# Tuning a minibinder against ScpB, side chain by side chain

Segregation and condensation protein B (ScpB), here from Bacillota, is part of the condensin machinery that organizes bacterial chromosomes.

Target sequence: MEELNIKAAIEAVLFASGDSVELSRIASALEISEEQAQEQIDALISDYNQAERGIMIIKLKQSYQMVSRREYAAQIRTVMDLRRNTPLSQAALEVLAVVAYNQPVTKAFVEQVRGVDCSGVIGSLTSKGLVEEKGRLELPGRPLLYGTTEHFLRCFNISSLEELPPLPESSDEAEGENADNSSKENNTETTG

Starting 64-residue minibinder: DIVRIFLEWYLEKLERAAEDGDAWFYLRNSDFVDDILEIMESYFEKRGDEDLLRRVREIKRRYQ

Computed backbone of the complex, before any changes:
Amino acid sequence: MEELNIKAAIEAVLFASGDSVELSRIASALEISEEQAQEQIDALISDYNQAERGIMIIKLKQSYQMVSRREYAAQIRTVMDLRRNTPLSQAALEVLAVVAYNQPVTKAFVEQVRGVDCSGVIGSLTSKGLVEEKGRLELPGRPLLYGTTEHFLRCFNISSLEELPPLPESSDEAEGENADNSSKENNTETTG
Amino acid sequence: DIVRIFLEWYLEKLERAAEDGDAWFYLRNSDFVDDILEIMESYFEKRGDEDLLRRVREIKRRYQ
């Protein structure tokens, strides 16, 4: 009742937040020192470690977050109706990498780079929401152009394509105005 | 090699998240991460990239 209010209040804040909460904000909201808040949060974490629960509390630098335990991810995915497509294949990941670095690209470009037919793999990546049509190339036949999606960014936990590592310049003959080490938002120097 | 660069970069992201205690990175995307780790292991094993293979196996052991 008396003391347990602090621990219970912290638990409620972390549960309701659904995201990380800074220690300083927790301490301020409860009108206690950060040292006192730290002690109560550590006790709460210890309580969760003792119990066989579906949730845990993690520390992220000076913040805390309540999360579900990994061992229940399959059940959570089922209830939440998250994408449960067939596992990503190695071929699909390889094509995805080619698209991510060279987008916007045609299917023919991807097939040239990989030396094999990629129609089924590109279709699979599209159905998984990792790749999408980005328009058409201005050439006879007007072939489709493909690129990555916002879902791609979320799956790889990046905010933008600029977070991808740069390719070595010596891999060559990237021509075009963006051949140097600057990041590219929507084009490649050769296929653009 | 674009594929190798991409996989090595993602492995480094996973390793940094593990060092920082960012368990939410993995919990949010666990099936996707598991799929990529299996692919990485096979990919680096076939290429004989023993250092990268060891690093993949360490991450797998931590999160699987």

The site centered on a hydrophobic stretch of ScpB's helices, including Leu93, Ala97, Tyr101 and Phe156, with a loop at Pro87 and Leu88 and the charged Arg70 and Arg77 farther along. The binder met it mainly through its first and third helices.

All structures and outcomes here came from computational predictions of the interface, not from measurements. Each round mutated the best design so far, the parent, and was compared with it.

## Round 1: Asp35Phe and Ile39Leu

Computed binding went down with Asp35Phe and Ile39Leu. In the binder's third helix, Asp35 had rested against target Pro87 and Leu88 and hydrogen-bonded to the Leu88 backbone; phenylalanine kept only Pro87. Leu39 retained isoleucine's partners, target Leu88, Ser89, Gln90 and Leu93. The missing hydrogen bond was a plausible cause, though neither mutation was tested alone.

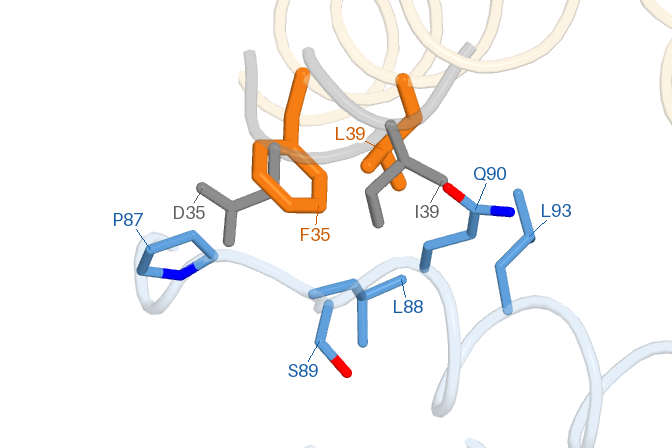
Asp35Phe and Ile39Leu near Pro87, Leu88 and Leu93, with old side chains in gray, new ones in orange and target residues in blue. These views use one predicted model apiece and draw its polar contacts as dashes; the text goes by what most predictions agree on, which may be fewer bonds.

## Round 2: Phe25Tyr and Arg28Asn

Phe25Tyr and Arg28Asn, in the second helix, left predicted binding about level. Phe25 had leaned on target Asn157 and Arg28 had hydrogen-bonded to it. Neither replacement held a lasting contact, suggesting that those interactions contributed little.

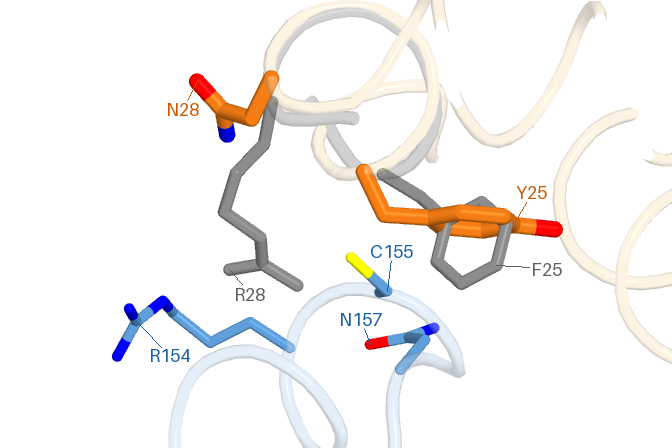
Phe25Tyr and Arg28Asn near target Arg154, Cys155 and Asn157, with the old binder overlaid on the new pose.

## Round 3: Trp9Val

Trp9Val was roughly equal to the parent by the score. This first-helix tryptophan had covered target Phe156, Ile158, Leu164 and Pro165 and hydrogen-bonded to the Glu163 backbone. The much smaller valine reached only Pro165. Binder Lys13 gained contact with Phe156, but the contacts did not really explain such tolerance.

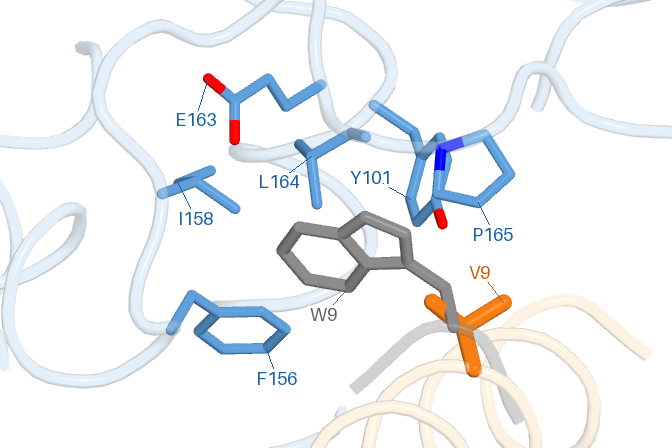
Trp9Val beside target Phe156, Ile158, Leu164 and Pro165.

## Round 4: Phe6Tyr and Lys13Phe

Phe6Tyr with Lys13Phe was predicted to diminish binding. Phe6 had sat among target Leu93, Ala97, Tyr101, Phe152, Phe156 and Leu164; tyrosine kept only Ala97, Tyr101 and Phe156. Phe13 still touched target Asn157 but lacked lysine's hydrogen bond to its backbone and contact with Ile158. The binder also shifted. A hydroxyl may have suited the greasy pocket poorly, although either mutation could have been responsible.

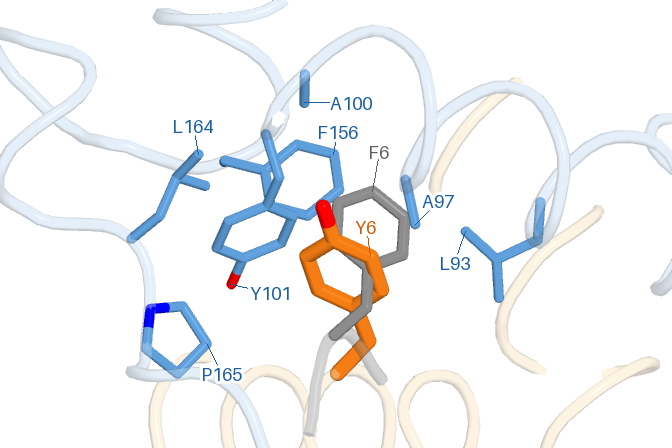
Phe6Tyr among target Leu93, Ala97, Tyr101 and Phe156.

## Round 5: Lys13Glu and Gln64Asn

Lys13Glu and Gln64Asn made little difference to computed binding. The charge reversal removed position 13's contacts with target Asn157 and Ile158, the binder's last residue stopped grazing Arg70, and the pose moved. Lysine's hydrogen bond thus looked dispensable, pointing suspicion for round 4 toward Tyr6 or the bulk of Phe13.

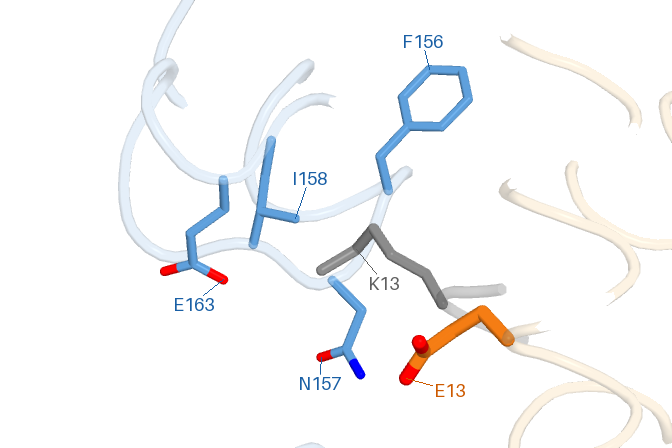
Lys13Glu near target Asn157, Ile158 and Glu163.

## Round 6: Ala23Asp and Asp35Glu

Ala23Asp with Asp35Glu was expected neither to help nor to hurt. Position 23 gave up a faint contact with target Ile58, which binder Trp24 now touched. Glu35 preserved the Pro87 and Leu88 contacts and the backbone hydrogen bond, consistent with this loop favoring a side chain that can accept one.

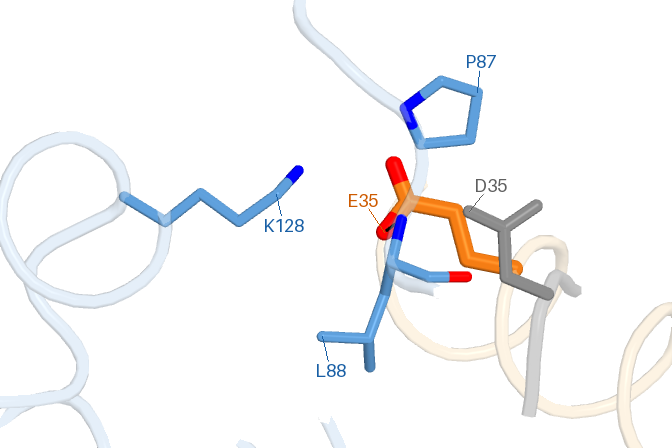
Asp35Glu beside target Pro87, Leu88 and Lys128.

## Round 7: Tyr10Phe and Glu19Arg

Computed binding went up with Tyr10Phe and Glu19Arg, both in the first helix. Phe10 lay against target Phe156 just as tyrosine had, while position 19 had no persistent target contact before or after. Shedding a hydroxyl beside a hydrophobic ring may have helped, as might the change in charge, but the contacts could not settle it. Both mutations entered the new parent.

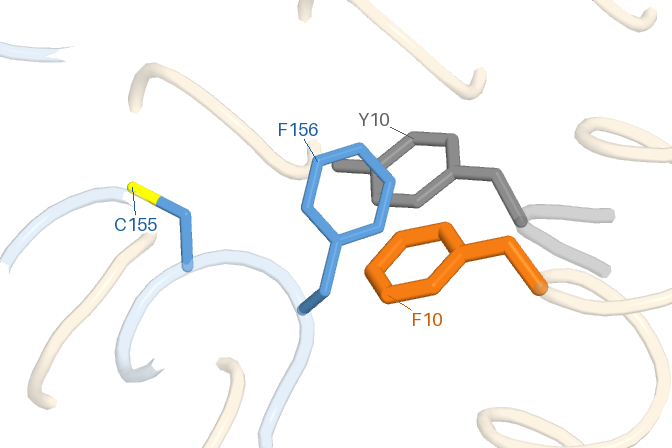
Tyr10Phe next to target Cys155 and Phe156.

## Round 8: Phe6Met

Phe6Met was predicted to boost binding. Methionine kept target Ala97, Tyr101 and Phe156 while letting go of Leu93 and Leu164, and binder Arg28 lost its hydrogen bond to Asn157. The gain therefore came despite a smaller footprint; perhaps a flexible, nonpolar chain fitted the pocket more comfortably than a rigid ring. Met6 was carried forward.

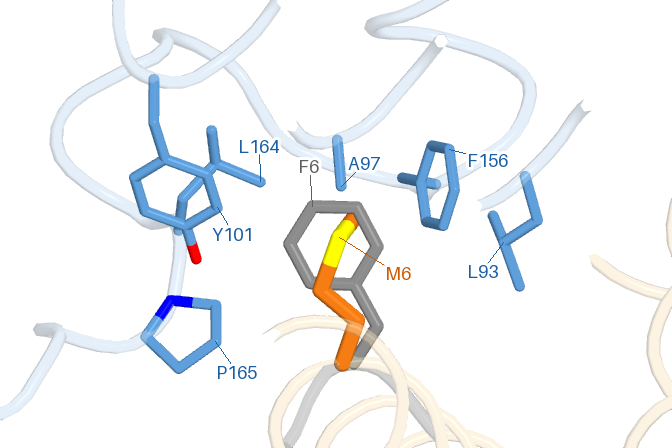
Phe6Met among target Leu93, Ala97, Tyr101 and Phe156.

## Round 9: Asp1Ser and Arg47Lys

With Asp1Ser and Arg47Lys, predicted binding held steady. Neither original residue had engaged the target. Ser1 did not either, and Lys47 merely brushed Glu177 and Asn186 in ScpB's tail. The binder's second helix traded some contacts without evident benefit.

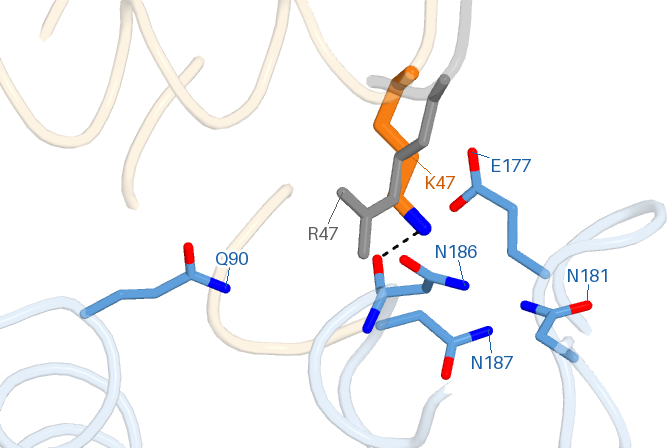
Arg47Lys near target Gln90, Glu177 and Asn186.

## Round 10: Arg47Lys

Arg47Lys alone was on a par with the parent by the score. Neither side chain stayed in touch with ScpB from this spot late in the third helix, and the swap preserved the positive charge.

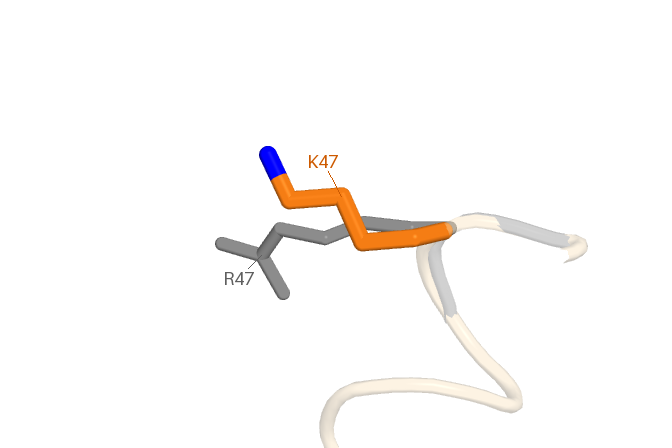
Arg47Lys, with the old binder overlaid on the new pose and no target residue close enough to draw.

## Round 11: Lys46Arg

Lys46Arg left computed binding essentially unchanged. Arginine reached from the third helix to hydrogen-bond with target Gln90, where lysine had made no regular contact. Such peripheral bonds often earn little because water can satisfy the same groups.

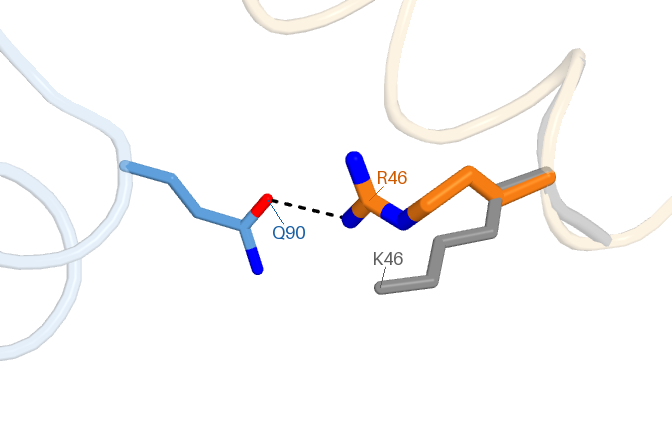
Lys46Arg near target Gln90, with the old binder overlaid on the new pose.

## Round 12: Asp1Ser and Val3Leu

Asp1Ser and Val3Leu were expected to have little effect on binding. Position 1 again stayed clear of ScpB. The longer Leu3 added target Gln90 and Leu93 to valine's contact with Glu94, but binder Leu7 lost Leu93, and Phe25 and Asn29 also lost contacts. Gains and losses may have canceled.

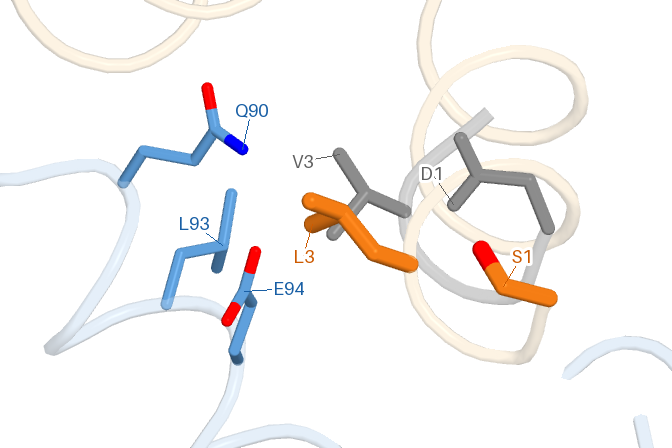
Val3Leu and Asp1Ser, with target Gln90, Leu93 and Glu94.

## Round 13: Asp34Glu and Arg47Lys

Predicted binding hardly moved with Asp34Glu and Arg47Lys. In the third helix, Glu34 maintained aspartate's salt bridge to target Arg70 and also nestled against it, while position 47 remained uninvolved. Either acid seemed able to reach the flexible arginine.

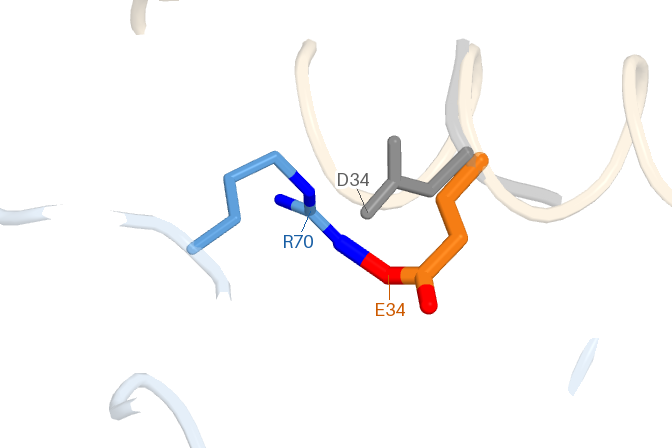
Asp34Glu beside target Arg70.

## Round 14: Arg28Met and Tyr63Arg

Arg28Met with Tyr63Arg was comparable to the parent by the score. Position 28 had no stable target partner either way, and position 63, in the fourth helix, lost a glancing contact with target Arg70. The binder shifted, and Trp24, Phe25 and Asn29 shed contacts, again suggesting that this region mattered little.

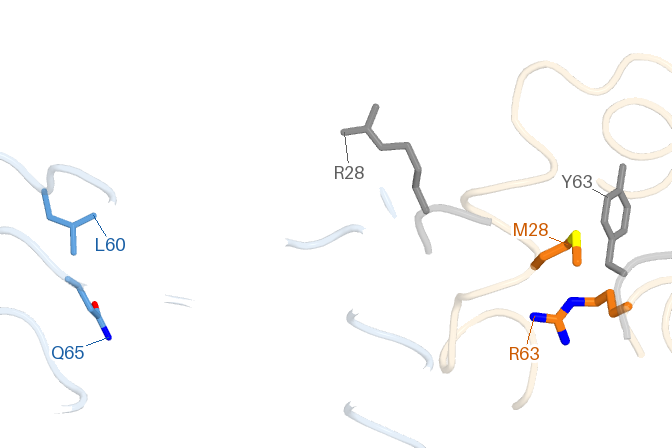
Tyr63Arg and Arg28Met, with target Leu60 and Gln65.

## Round 15: Met6Tyr and Ile39Val

Computed binding went down sharply with Met6Tyr and Ile39Val. Tyr6 kept target Ala97 and Phe156 and gained Leu93, including a backbone hydrogen bond, but lost Tyr101. The shorter Val39 no longer reached target Leu88, and binder Leu7 came away from Leu93. The result echoed round 4 in hinting that tyrosine fitted poorly at position 6, though thinner packing at 39 could also have contributed.

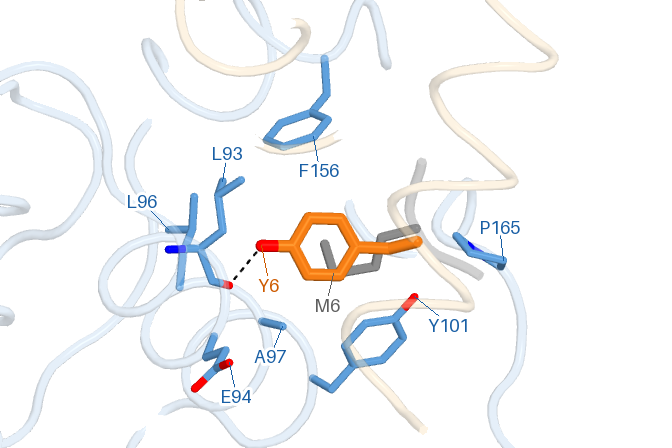
Met6Tyr among target Leu93, Ala97, Tyr101 and Phe156.

## Round 16: Trp24Glu and Asp34Glu

Trp24Glu and Asp34Glu were predicted to leave binding much as it was. Glu24 touched target Leu60 just as tryptophan had, and Glu34 kept the Arg70 salt bridge. This edge of the site apparently did not need an aromatic ring.

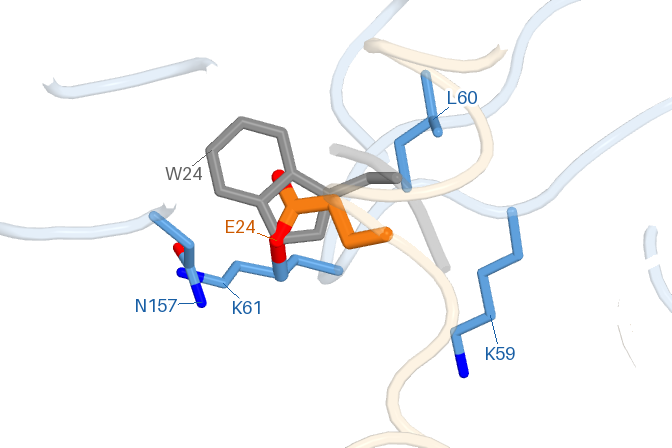
Trp24Glu near target Lys59, Leu60 and Lys61.

## Round 17: Ile2Leu

Ile2Leu produced no clear change in computed binding. At the start of the first helix, leucine retained target Ala97, Tyr101 and Leu167 and added Val98. The two similarly sized hydrophobic residues seemed to cover this patch equally well.

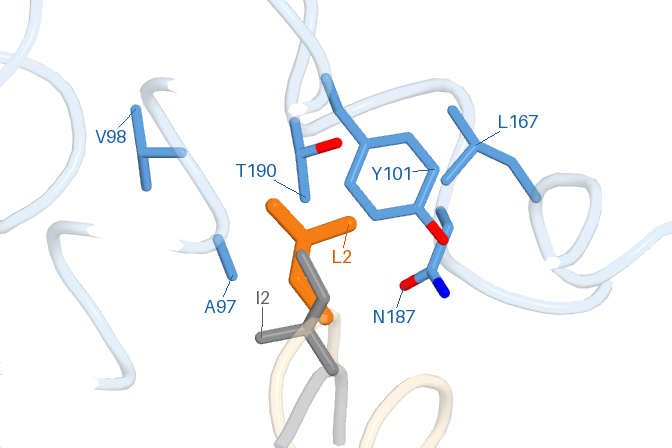
Ile2Leu against target Ala97, Val98, Tyr101 and Leu167.

## Round 18: Phe10Trp and Phe32Ala

Phe10Trp with Phe32Ala was expected to hurt binding badly. Phe32, in the third helix, had packed against target Leu130, Cys155 and Phe156; alanine scarcely reached Cys155. Trp10 kept Phe156 and hydrogen-bonded to the Cys155 backbone, but the pose shifted. Emptying the space around position 32 was a likely cause, though the bulkier tryptophan could not be ruled out.

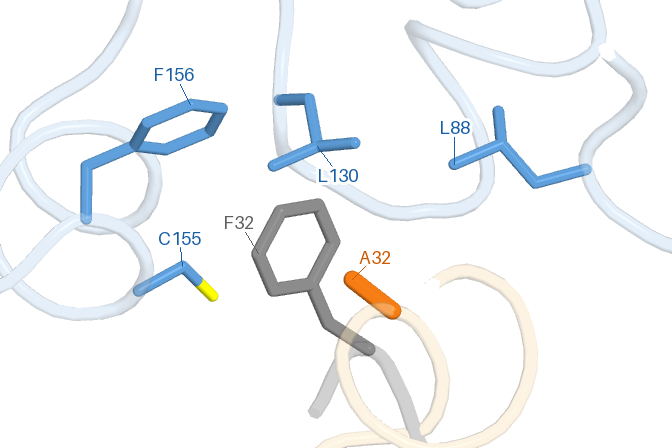
Phe32Ala near target Leu130, Cys155 and Phe156.

## The best design

The parent from round 8, carrying Phe6Met, Tyr10Phe and Glu19Arg, was the best overall. It was far superior to the starting design by the score, and its interface was predicted with confidence.

Final sequence: DIVRIMLEWFLEKLERAARDGDAWFYLRNSDFVDDILEIMESYFEKRGDEDLLRRVREIKRRYQ

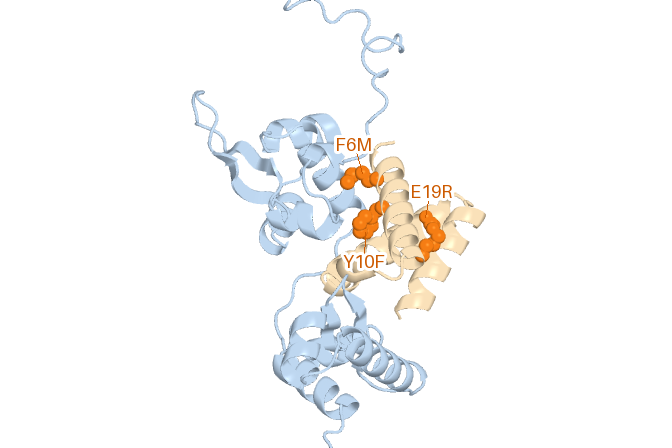
The final complex, with the target in pale blue, the binder in pale orange and the mutated side chains as orange spheres.

## What ScpB wants from a binder

The predictions favored a nonpolar core around target Phe156. Methionine at binder position 6, facing Ala97, Tyr101 and Phe156, was the only improvement traced to a single mutation. Phenylalanines at 10 and 32 and isoleucine at 39 completed this face, although their individual contributions were never isolated. Position 2 accepted isoleucine or leucine, and Trp9 was surprisingly replaceable by valine.

On the polar side, the models supported aspartate or glutamate at 34, pairing with target Arg70, and at 35, accepting a hydrogen bond from the Leu88 backbone. Arg19 belonged to an improved pair but had no clear interface role. The termini and second helix tolerated the changes tried, and extra peripheral contacts brought no predicted gain.

The predictions argued most for avoiding tyrosine at 6, followed by phenylalanine at 35 and smaller side chains at 32 or 39. Each appeared only alongside another mutation, so Phe13, Trp10 and Leu39 also remained under suspicion.